Researcher: The target is a DUF4258 domain-containing protein from the FCB group.

Target sequence: MQNRLKLRRHAHERRFKRDIRRDEIREVLENGEVIEERPEATPFPKYTMLGWTRYGSRPLHVVAADDEEKDVTYVLTVYEPDPDLWTDDFREKRD

Starting minibinder: QPLSFEDFTREERLEFARQNIRFLRQNPGLRLTEEQEDTVFENAYDTYDKLRYQYRRNGGRATPEMRELMEAYQELIRLLRELFRQ

The predicted pose of the binder on its target:
């Protein structure tokens, strides 16, 4: 992930509210794991990445979409997954 | 053209925030494109984040000038959210 990051307004509001830094979002996008894809999404395919910040104590999900023409990754939203809603590894939703 | 937080004096940053607050209050019907909204919100939140980071590095202490600037950006963000509700 060497392209420019542009956070959508909603992502800025979520990261600010939850004290998630821009550099933490970049870390997840560069070093994390894709756990969900929505290739049908428009205008660009969307994907969710899981990563860990704060020395592995904080899981983050980053929802993003790549604009290959502009070499930009848009961050659509970001959140700390709820352990009551996600499996212990945060890769799948609980039944 | 350098438009980053570090390119302006404290007084210039405060005046910029206050001028934007006044402009938004005087223009409640202002419409922006999605990209313009993203840019305006990004600039406001990123600037406040830098101030919040400096505040935390300073042990949770702020000079009167820093506090005034943080309050101005908080008000700016509040007005932006009100004006451009989703």
């Amino acid at each position: 992930m060497q392209n420019r990051l542009k956070l959508r307004r909603h992502a800025h509001e979520r990261r600010f509210k939850r004290d998630i830094r821009r550099d933490e979002i970049r870390e997840v996008l560069e070093n994390g794991e894709v756990i969900e894809e929505r290739p049908e999404a428009t205008p660009f395919p969307k994907y969710t990445m899981l990563g860990w910040t704060r020395y592995g104590s904080r899981p983050l999900h980053v929802v993003a979409a790549d604009d290959e023409e502009k070499d930009v990754t848009y961050v659509l939203t970001v959140y700390e997954p709820d352990p009551d809603l996600w499996t212990d590894d945060f890769r799948e939703k609980r039944d | 053209q350098p438009l980053s937080f570090e390119d302006f004096t404290r007084e210039e940053r405060l005046e910029f925030a206050r001028q934007n607050i006044r402009f938004l209050r005087q223009n409640p019907g202002l419409r922006l494109t999605e990209e313009q909204e993203d840019t305006v919100f990004e600039n406001a939140y990123d600037t406040y984040d830098k101030l919040r980071y400096q505040y935390r590095r300073n042990g949770g202490r702020a000079t009167p000038e820093m506090r005034e600037l943080m309050e101005a950006y908080q008000e700016l963000i509040r007005l932006l959210r009100e004006l451009f509700r989703q």

Modeller: The structures and binding outcomes here all come from a computer model, not from measurement.

Researcher: What happens when the binder has tyrosine in place of Phe41 and glutamate in place of Arg52, both in its second helix?

Modeller: Predicted affinity is lower than for the starting design, and the model cannot place the variant reliably. Phe41 normally lies against the target's Arg9, while Arg52 rests on its Phe16 and forms a salt bridge with its Asp19. Glutamate could repel that aspartate, though the added hydroxyl at 41 may also matter.

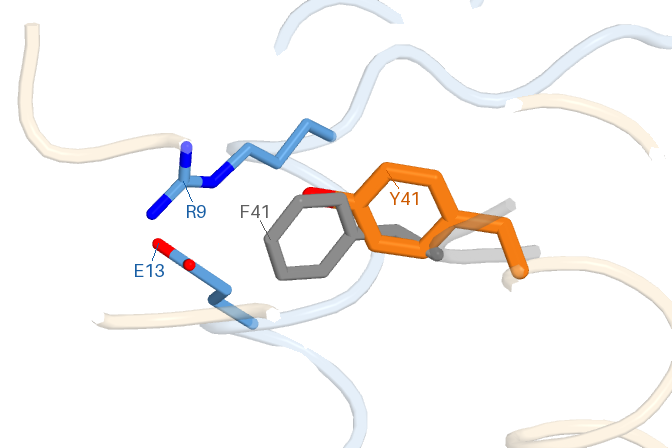
Tyrosine in place of Phe41, overlaid on the earlier pose near target Arg9 and Glu13, with the old side chain gray, the new one orange and target residues blue. These views use one predicted model apiece and draw its polar contacts as dashes; the text counts only contacts that most of the models share.

Researcher: And threonine in place of Glu42, with glutamate in place of Phe84 in the binder's terminal loop?

Modeller: It comes out behind in the prediction, with no dependable structure for the complex. Glu42 touches the target's His12 and pairs with its Arg22, a job for which threonine is short and uncharged. Phe84 hydrogen-bonds to target Arg9 through its backbone, so the effect of that swap is less obvious.

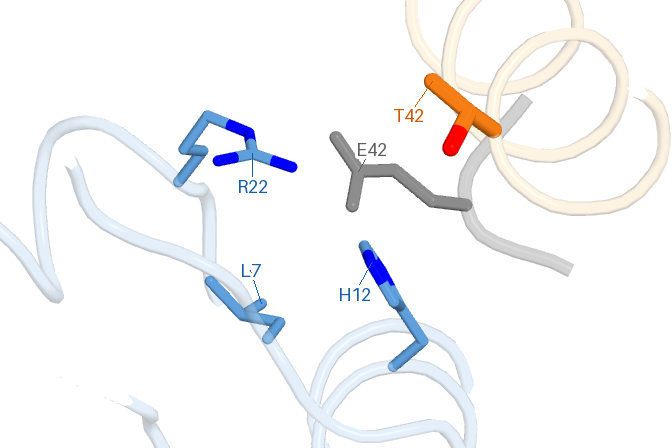
Threonine in place of Glu42, overlaid on the earlier pose near target Leu7, His12 and Arg22.

Researcher: What about asparagine in place of Glu37 and tryptophan in place of Phe84?

Modeller: Predicted affinity decreases, and the binding arrangement is uncertain. Asparagine lacks the charge behind Glu37's salt bridge to target Arg9, and a larger ring might disturb the loop's backbone bond to the same arginine. Either could be responsible.

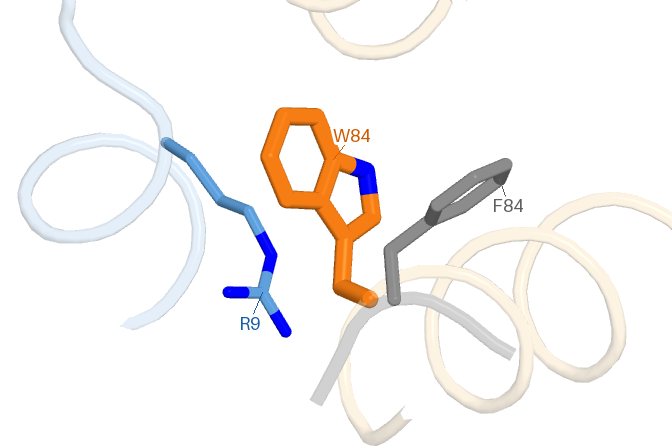
Tryptophan in place of Phe84, with target Arg9.

Researcher: Suppose there is aspartate in place of Glu37 and leucine in place of Asp38.

Modeller: Predicted affinity is lower, with no trustworthy placement. Aspartate keeps the charge at 37 but has less reach toward target Arg9. Asp38 nestles against the target's Arg8, pairs with its charge and hydrogen-bonds to the backbone of Arg9. A leucine side chain can supply neither polar interaction.

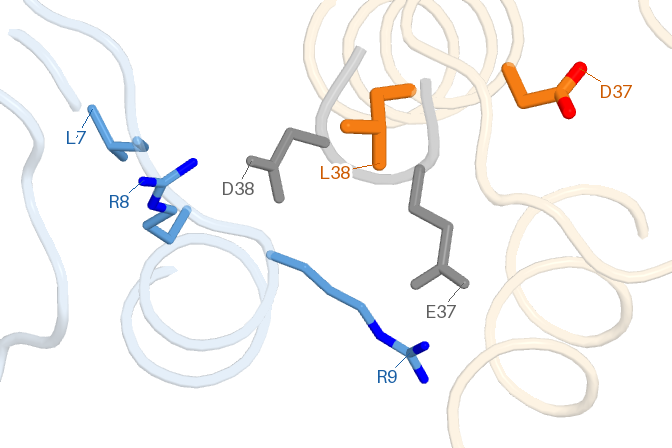
Aspartate in place of Glu37 and leucine in place of Asp38, overlaid on the earlier pose near target Leu7, Arg8 and Arg9.

Researcher: How about glutamate in place of both Asp38 and Asp46?

Modeller: The variant falls behind in the prediction, and its position on the target is unresolved. Asp38 pairs with target Arg8, and Asp46 with target Arg15 and Arg22. Both charges survive, which suggests that side-chain length or shape matters at one or both sites.

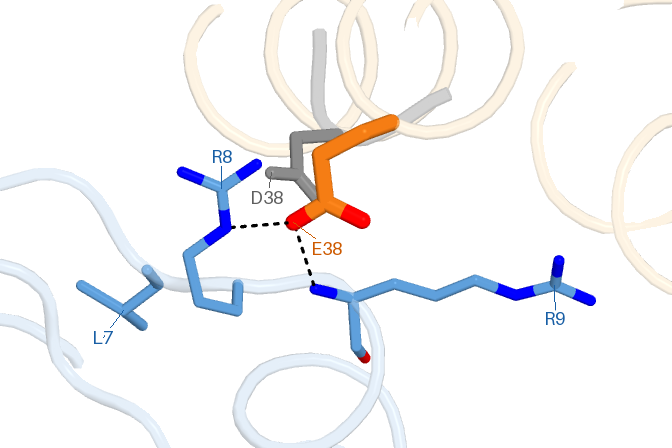
Glutamate in place of Asp38, with target Leu7, Arg8 and Arg9.

Researcher: What does asparagine in place of Asp49 do alone?

Modeller: Predicted affinity decreases, and the model is unsure how the proteins meet. Asp49 forms a salt bridge with the target's Arg15. Asparagine is nearly the same size but neutral, so the charge is probably what counts. The starting sequence remains the working design.

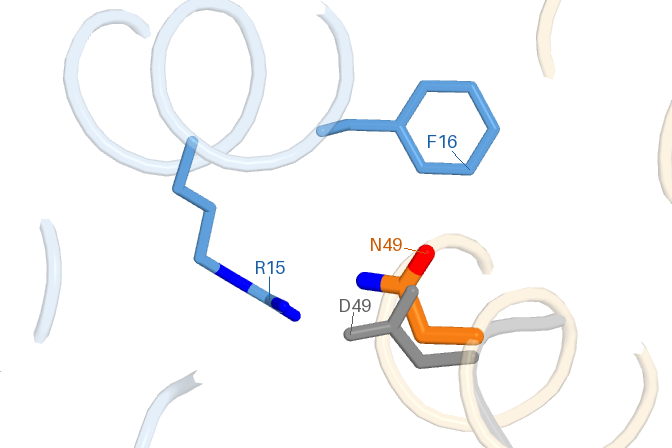
Asparagine in place of Asp49, overlaid on the earlier pose near target Arg15 and Phe16.

Researcher: And proline in place of Phe84?

Modeller: Predicted affinity is much higher, and this becomes the working design. Proline keeps the backbone hydrogen bond to target Arg9, and the binder's Arg81 adds its own while losing a salt bridge to target Glu13. Binder Glu37 settles against Arg9 and Phe41 against target His12, although Asp38 gives up its close fit with Arg8 and its bond to Arg9's backbone. Proline restricts backbone motion, so it may hold the loop in a shape that suits Arg9.

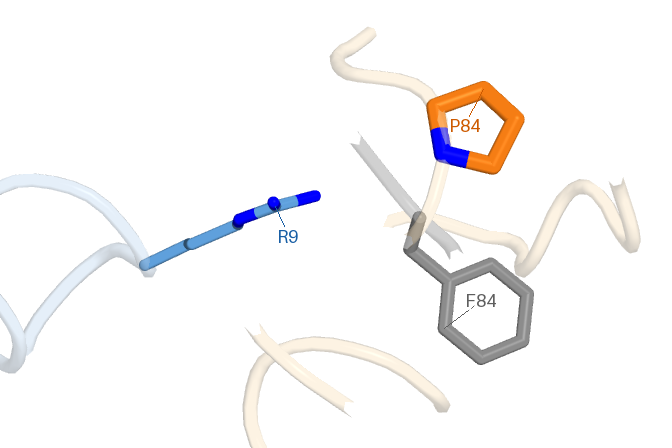
Proline in place of Phe84, with target Arg9.

Researcher: On that design, what about glycine in place of Asp38 and tryptophan in place of Phe41?

Modeller: Predicted affinity decreases sharply, and no convincing complex emerges. Glycine removes the salt bridge to target Arg8 and tends to loosen a helix. Phe41 fits among the target's Arg9, His12 and Glu13, where tryptophan may be too bulky.

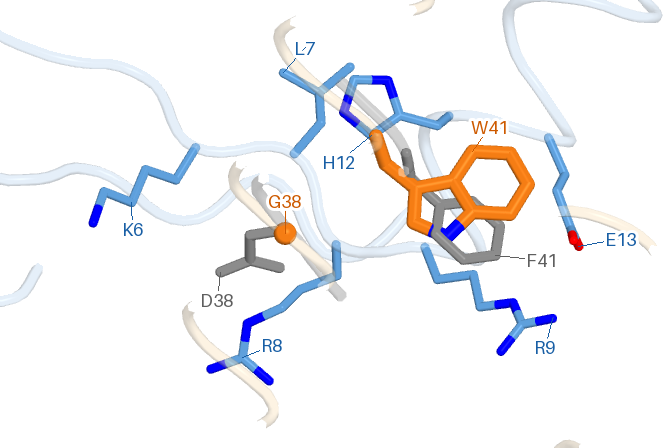
Glycine in place of Asp38 and tryptophan in place of Phe41, with target Arg8, Arg9, His12 and Glu13.

Researcher: What about methionine in place of Tyr48?

Modeller: Predicted affinity is essentially unchanged, so the working design keeps tyrosine. Methionine meets the target's Phe16 as tyrosine does, though binder Tyr45 loses touch with target Glu13. A nonpolar surface seems sufficient at 48, even without a ring.

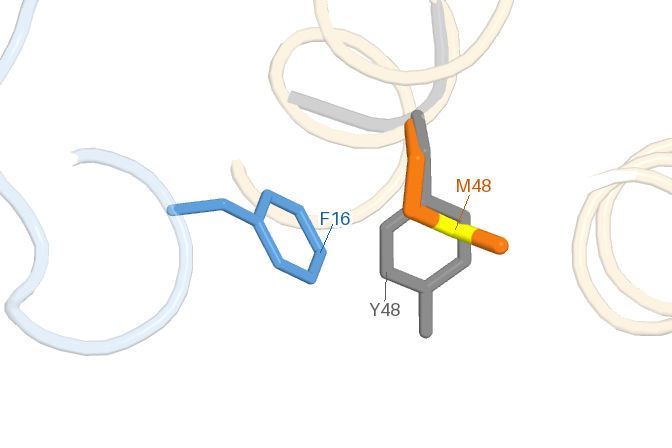
Methionine in place of Tyr48, with target Phe16.

Researcher: And threonine in place of Arg81, in the binder's third helix?

Modeller: It comes out about level in the prediction and is not carried forward. Both residues bond to target Arg9 through the backbone, which probably explains why the side chain makes so little difference.

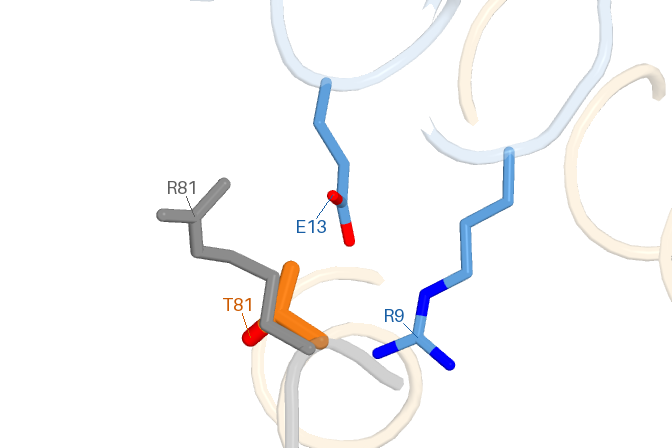
Threonine in place of Arg81, with target Arg9 and Glu13.

Researcher: What of tryptophan in place of Phe41, with methionine in place of Leu83?

Modeller: This lands far behind in the prediction, without a reliable binding position. Leu83 bonds to target Arg9 through its backbone, which methionine could also do. With both Trp41 variants faring badly, crowding around the target's Arg9, His12 and Glu13 is plausible, though neither isolates that mutation.

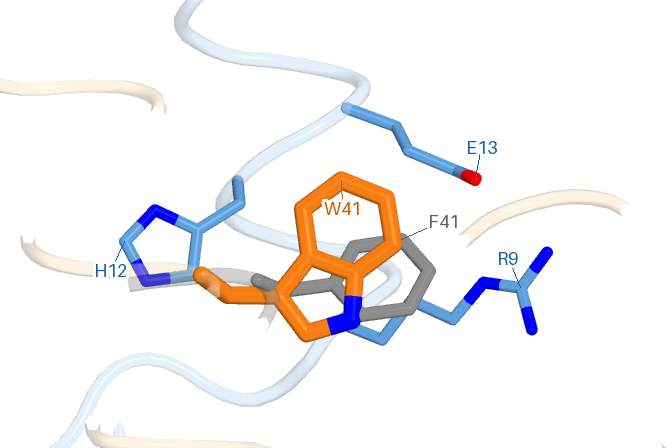
Tryptophan in place of Phe41, with target Arg9, His12 and Glu13.

Researcher: How does the binder fare with leucine in place of Asp46 and lysine in place of Arg85?

Modeller: Predicted affinity is much lower. Asp46's salt bridges to target Arg15 and Arg22 give way to a leucine that only grazes Arg15. In the terminal loop, Arg85 lies against target Arg9 despite their like charges and pairs with target Glu13, whereas lysine keeps only faint contact with Arg9. Arginine's flat end group may stack where lysine's cannot, but either mutation could explain the drop.

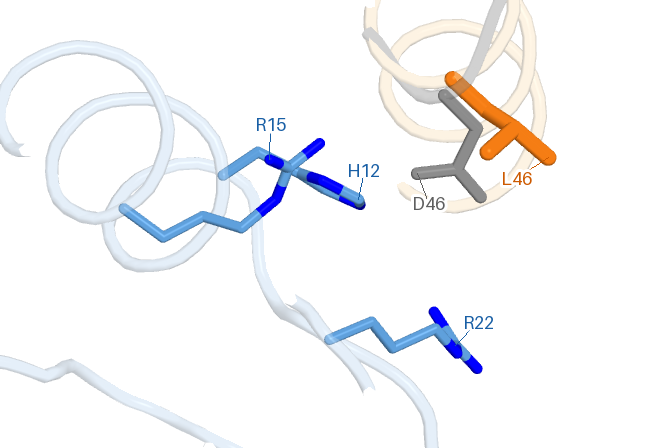
Leucine in place of Asp46, with target His12, Arg15 and Arg22.

Researcher: And glutamine in place of Glu34, with glycine in place of Arg81?

Modeller: Predicted affinity increases greatly, and both mutations enter the working design. By this stage Glu34 only brushes the target's Arg8, whereas glutamine sits snugly against it. Glycine retains the backbone bond to target Arg9, while binder Glu42 loses its salt bridge to target Arg22. The closer fit at 34 may help, or glycine may let the helix end adjust; the two effects cannot be separated.

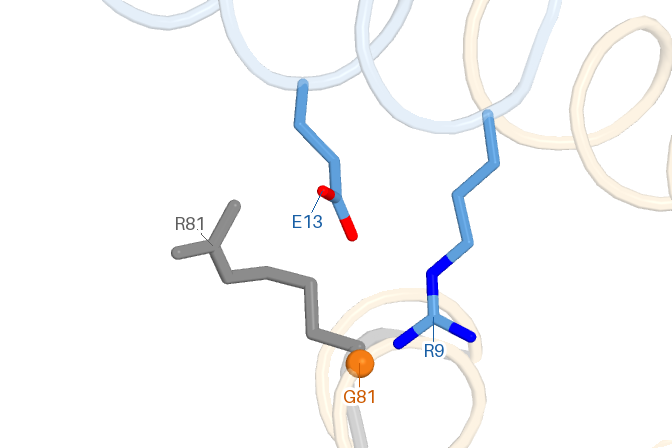
Glycine in place of Arg81, with target Arg9 and Glu13.

Researcher: What about lysine in place of Gln34 and leucine in place of Arg52?

Modeller: The variant comes out behind in the prediction. Lysine hardly reaches target Arg8, perhaps because both are positive. Leucine still covers target Phe16 but cannot pair with Asp19 as Arg52 does. Elsewhere, binder Glu42 gains bonds to the target's His12 and Arg22, while Asp46 loses its salt bridges to Arg15 and Arg22.

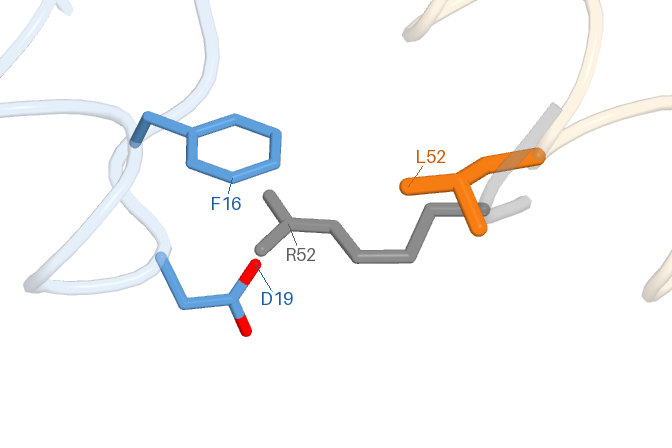
Leucine in place of Arg52, with target Phe16 and Asp19.

Researcher: Suppose there is leucine in place of Phe41 and phenylalanine in place of Leu83.

Modeller: Predicted affinity decreases steeply. Leu41 still meets the target's Arg9 and His12 but misses Glu13, and the backbone bonds to Arg9 from binder positions 83 and 84 disappear. Binder Tyr45 also slips off Glu13, and Glu42 trades contact with His12 for a salt bridge to Arg22. Leucine may underfill its site, the new ring may displace the loop, or both.

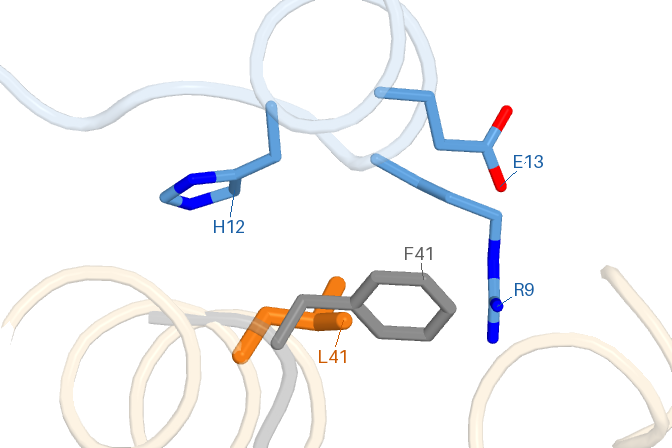
Leucine in place of Phe41, with target Arg9, His12 and Glu13.

Researcher: And glycine in place of Asp38, with tyrosine in place of Asp49?

Modeller: Predicted affinity is far lower. Glycine loses hold of target Arg8 and merely skims Leu7 and His12. Tyrosine leans on the target's Arg15 and Phe16, but the salt bridge to Arg15 is gone, and binder Arg52 no longer rests on Phe16. The ring's new contacts apparently fail to make up for the lost charge pairs.

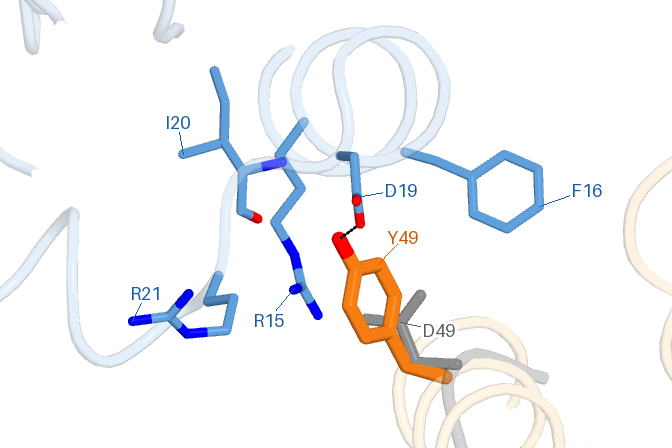
Tyrosine in place of Asp49, with target Arg15, Phe16 and Asp19.

Researcher: What happens with proline in place of Tyr45 and arginine in place of Asp49?

Modeller: It trails far behind in the prediction, and the model finds no clear way to seat it. Tyr45 spans the target's His12, Glu13 and Phe16. Proline removes that broad surface and may kink the helix, while arginine at 49 would face target Arg15 with the same charge.

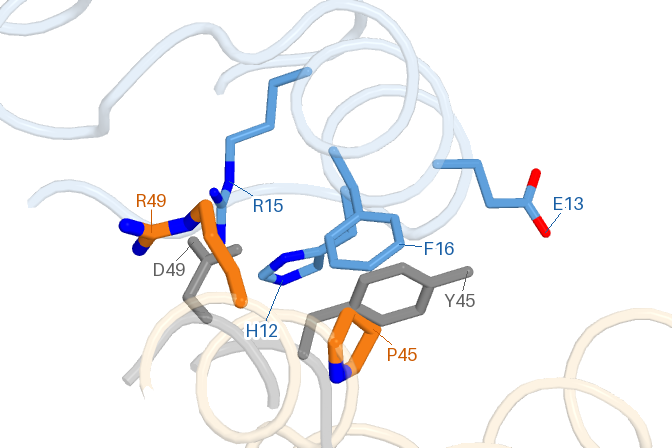
Proline in place of Tyr45 and arginine in place of Asp49, overlaid on the earlier pose near target His12, Glu13, Arg15 and Phe16.

Researcher: How about asparagine in place of Thr9, in the binder's first helix, with methionine in place of Tyr48?

Modeller: Predicted affinity is higher, and the working design takes both mutations. Neither residue at binder position 9 has lasting contact with the target, and methionine keeps the contact with target Phe16. Binder Glu42 regains its salt bridge to target Arg22, while Asp46 loses those to Arg15 and Arg22. The contacts do not explain the gain, and methionine alone made little difference in an earlier design.

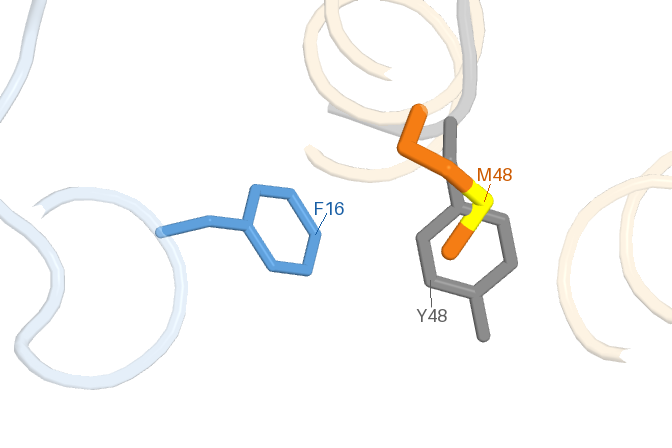
Methionine in place of Tyr48, with target Phe16.

Researcher: And leucine in place of Glu42, with asparagine in place of Tyr45?

Modeller: Predicted affinity decreases heavily, leaving the complex poorly defined. Leucine cannot reproduce Glu42's hydrogen bond to target His12 or its salt bridge to Arg22. Asparagine is probably too small to cover the target's His12, Glu13 and Phe16 as Tyr45 does.

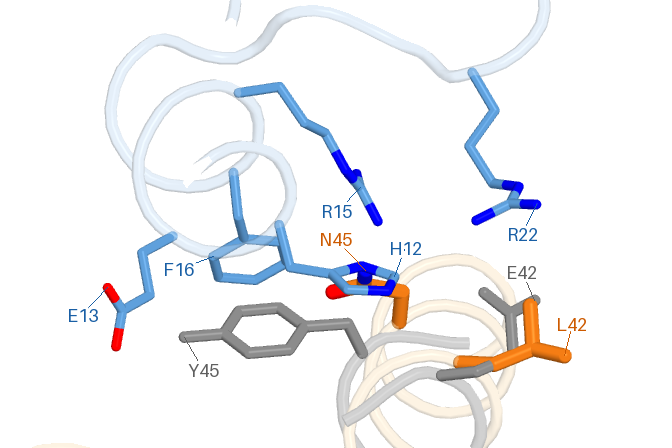
Leucine in place of Glu42 and asparagine in place of Tyr45, overlaid on the earlier pose near target His12, Glu13, Phe16 and Arg22.

Researcher: Which design is best overall?

Modeller: The working design carrying Asn9, Gln34, Met48, Gly81 and Pro84. Its predicted affinity is much higher than the starting design's, and its interface is modelled with confidence.

Final sequence: QPLSFEDFNREERLEFARQNIRFLRQNPGLRLTQEQEDTVFENAYDTMDKLRYQYRRNGGRATPEMRELMEAYQELIRLLGELPRQ

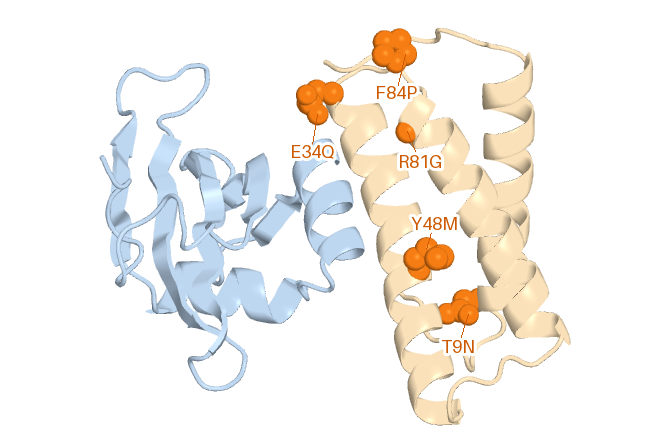
The final complex, with the target pale blue, the binder pale orange and side chains that differ from the start as orange spheres.

Researcher: What does this target want from a binder?

Modeller: The predictions favor a helix that combines well-placed charges with an aromatic middle. The binder's Glu37, Asp38, Glu42 and Asp49 meet the target's Arg9, Arg8, Arg22 and Arg15, respectively, while Arg52 and Arg56 pair with its Asp19. Binder Phe41 and Tyr45 cover the target's helical face from Arg9 to Phe16. Methionine or tyrosine serves at 48, and neutral glutamine fits at 34. Asp46's salt bridges appear dispensable in the final design.

The predictions also favor surrounding target Arg9 with backbone hydrogen bonds from binder positions 80, 81, 83 and 84, with proline at 84 and Arg85 reaching target Glu13. Position 81 needs no large side chain.

They disfavor removing or reversing the paired charges, putting larger or smaller residues at 41, losing the ring at 45 and placing proline inside the contact helix. Most of those warnings rest on paired mutations. The clearest single-position lessons are that the predictions prefer a negative charge at 49 and proline at 84.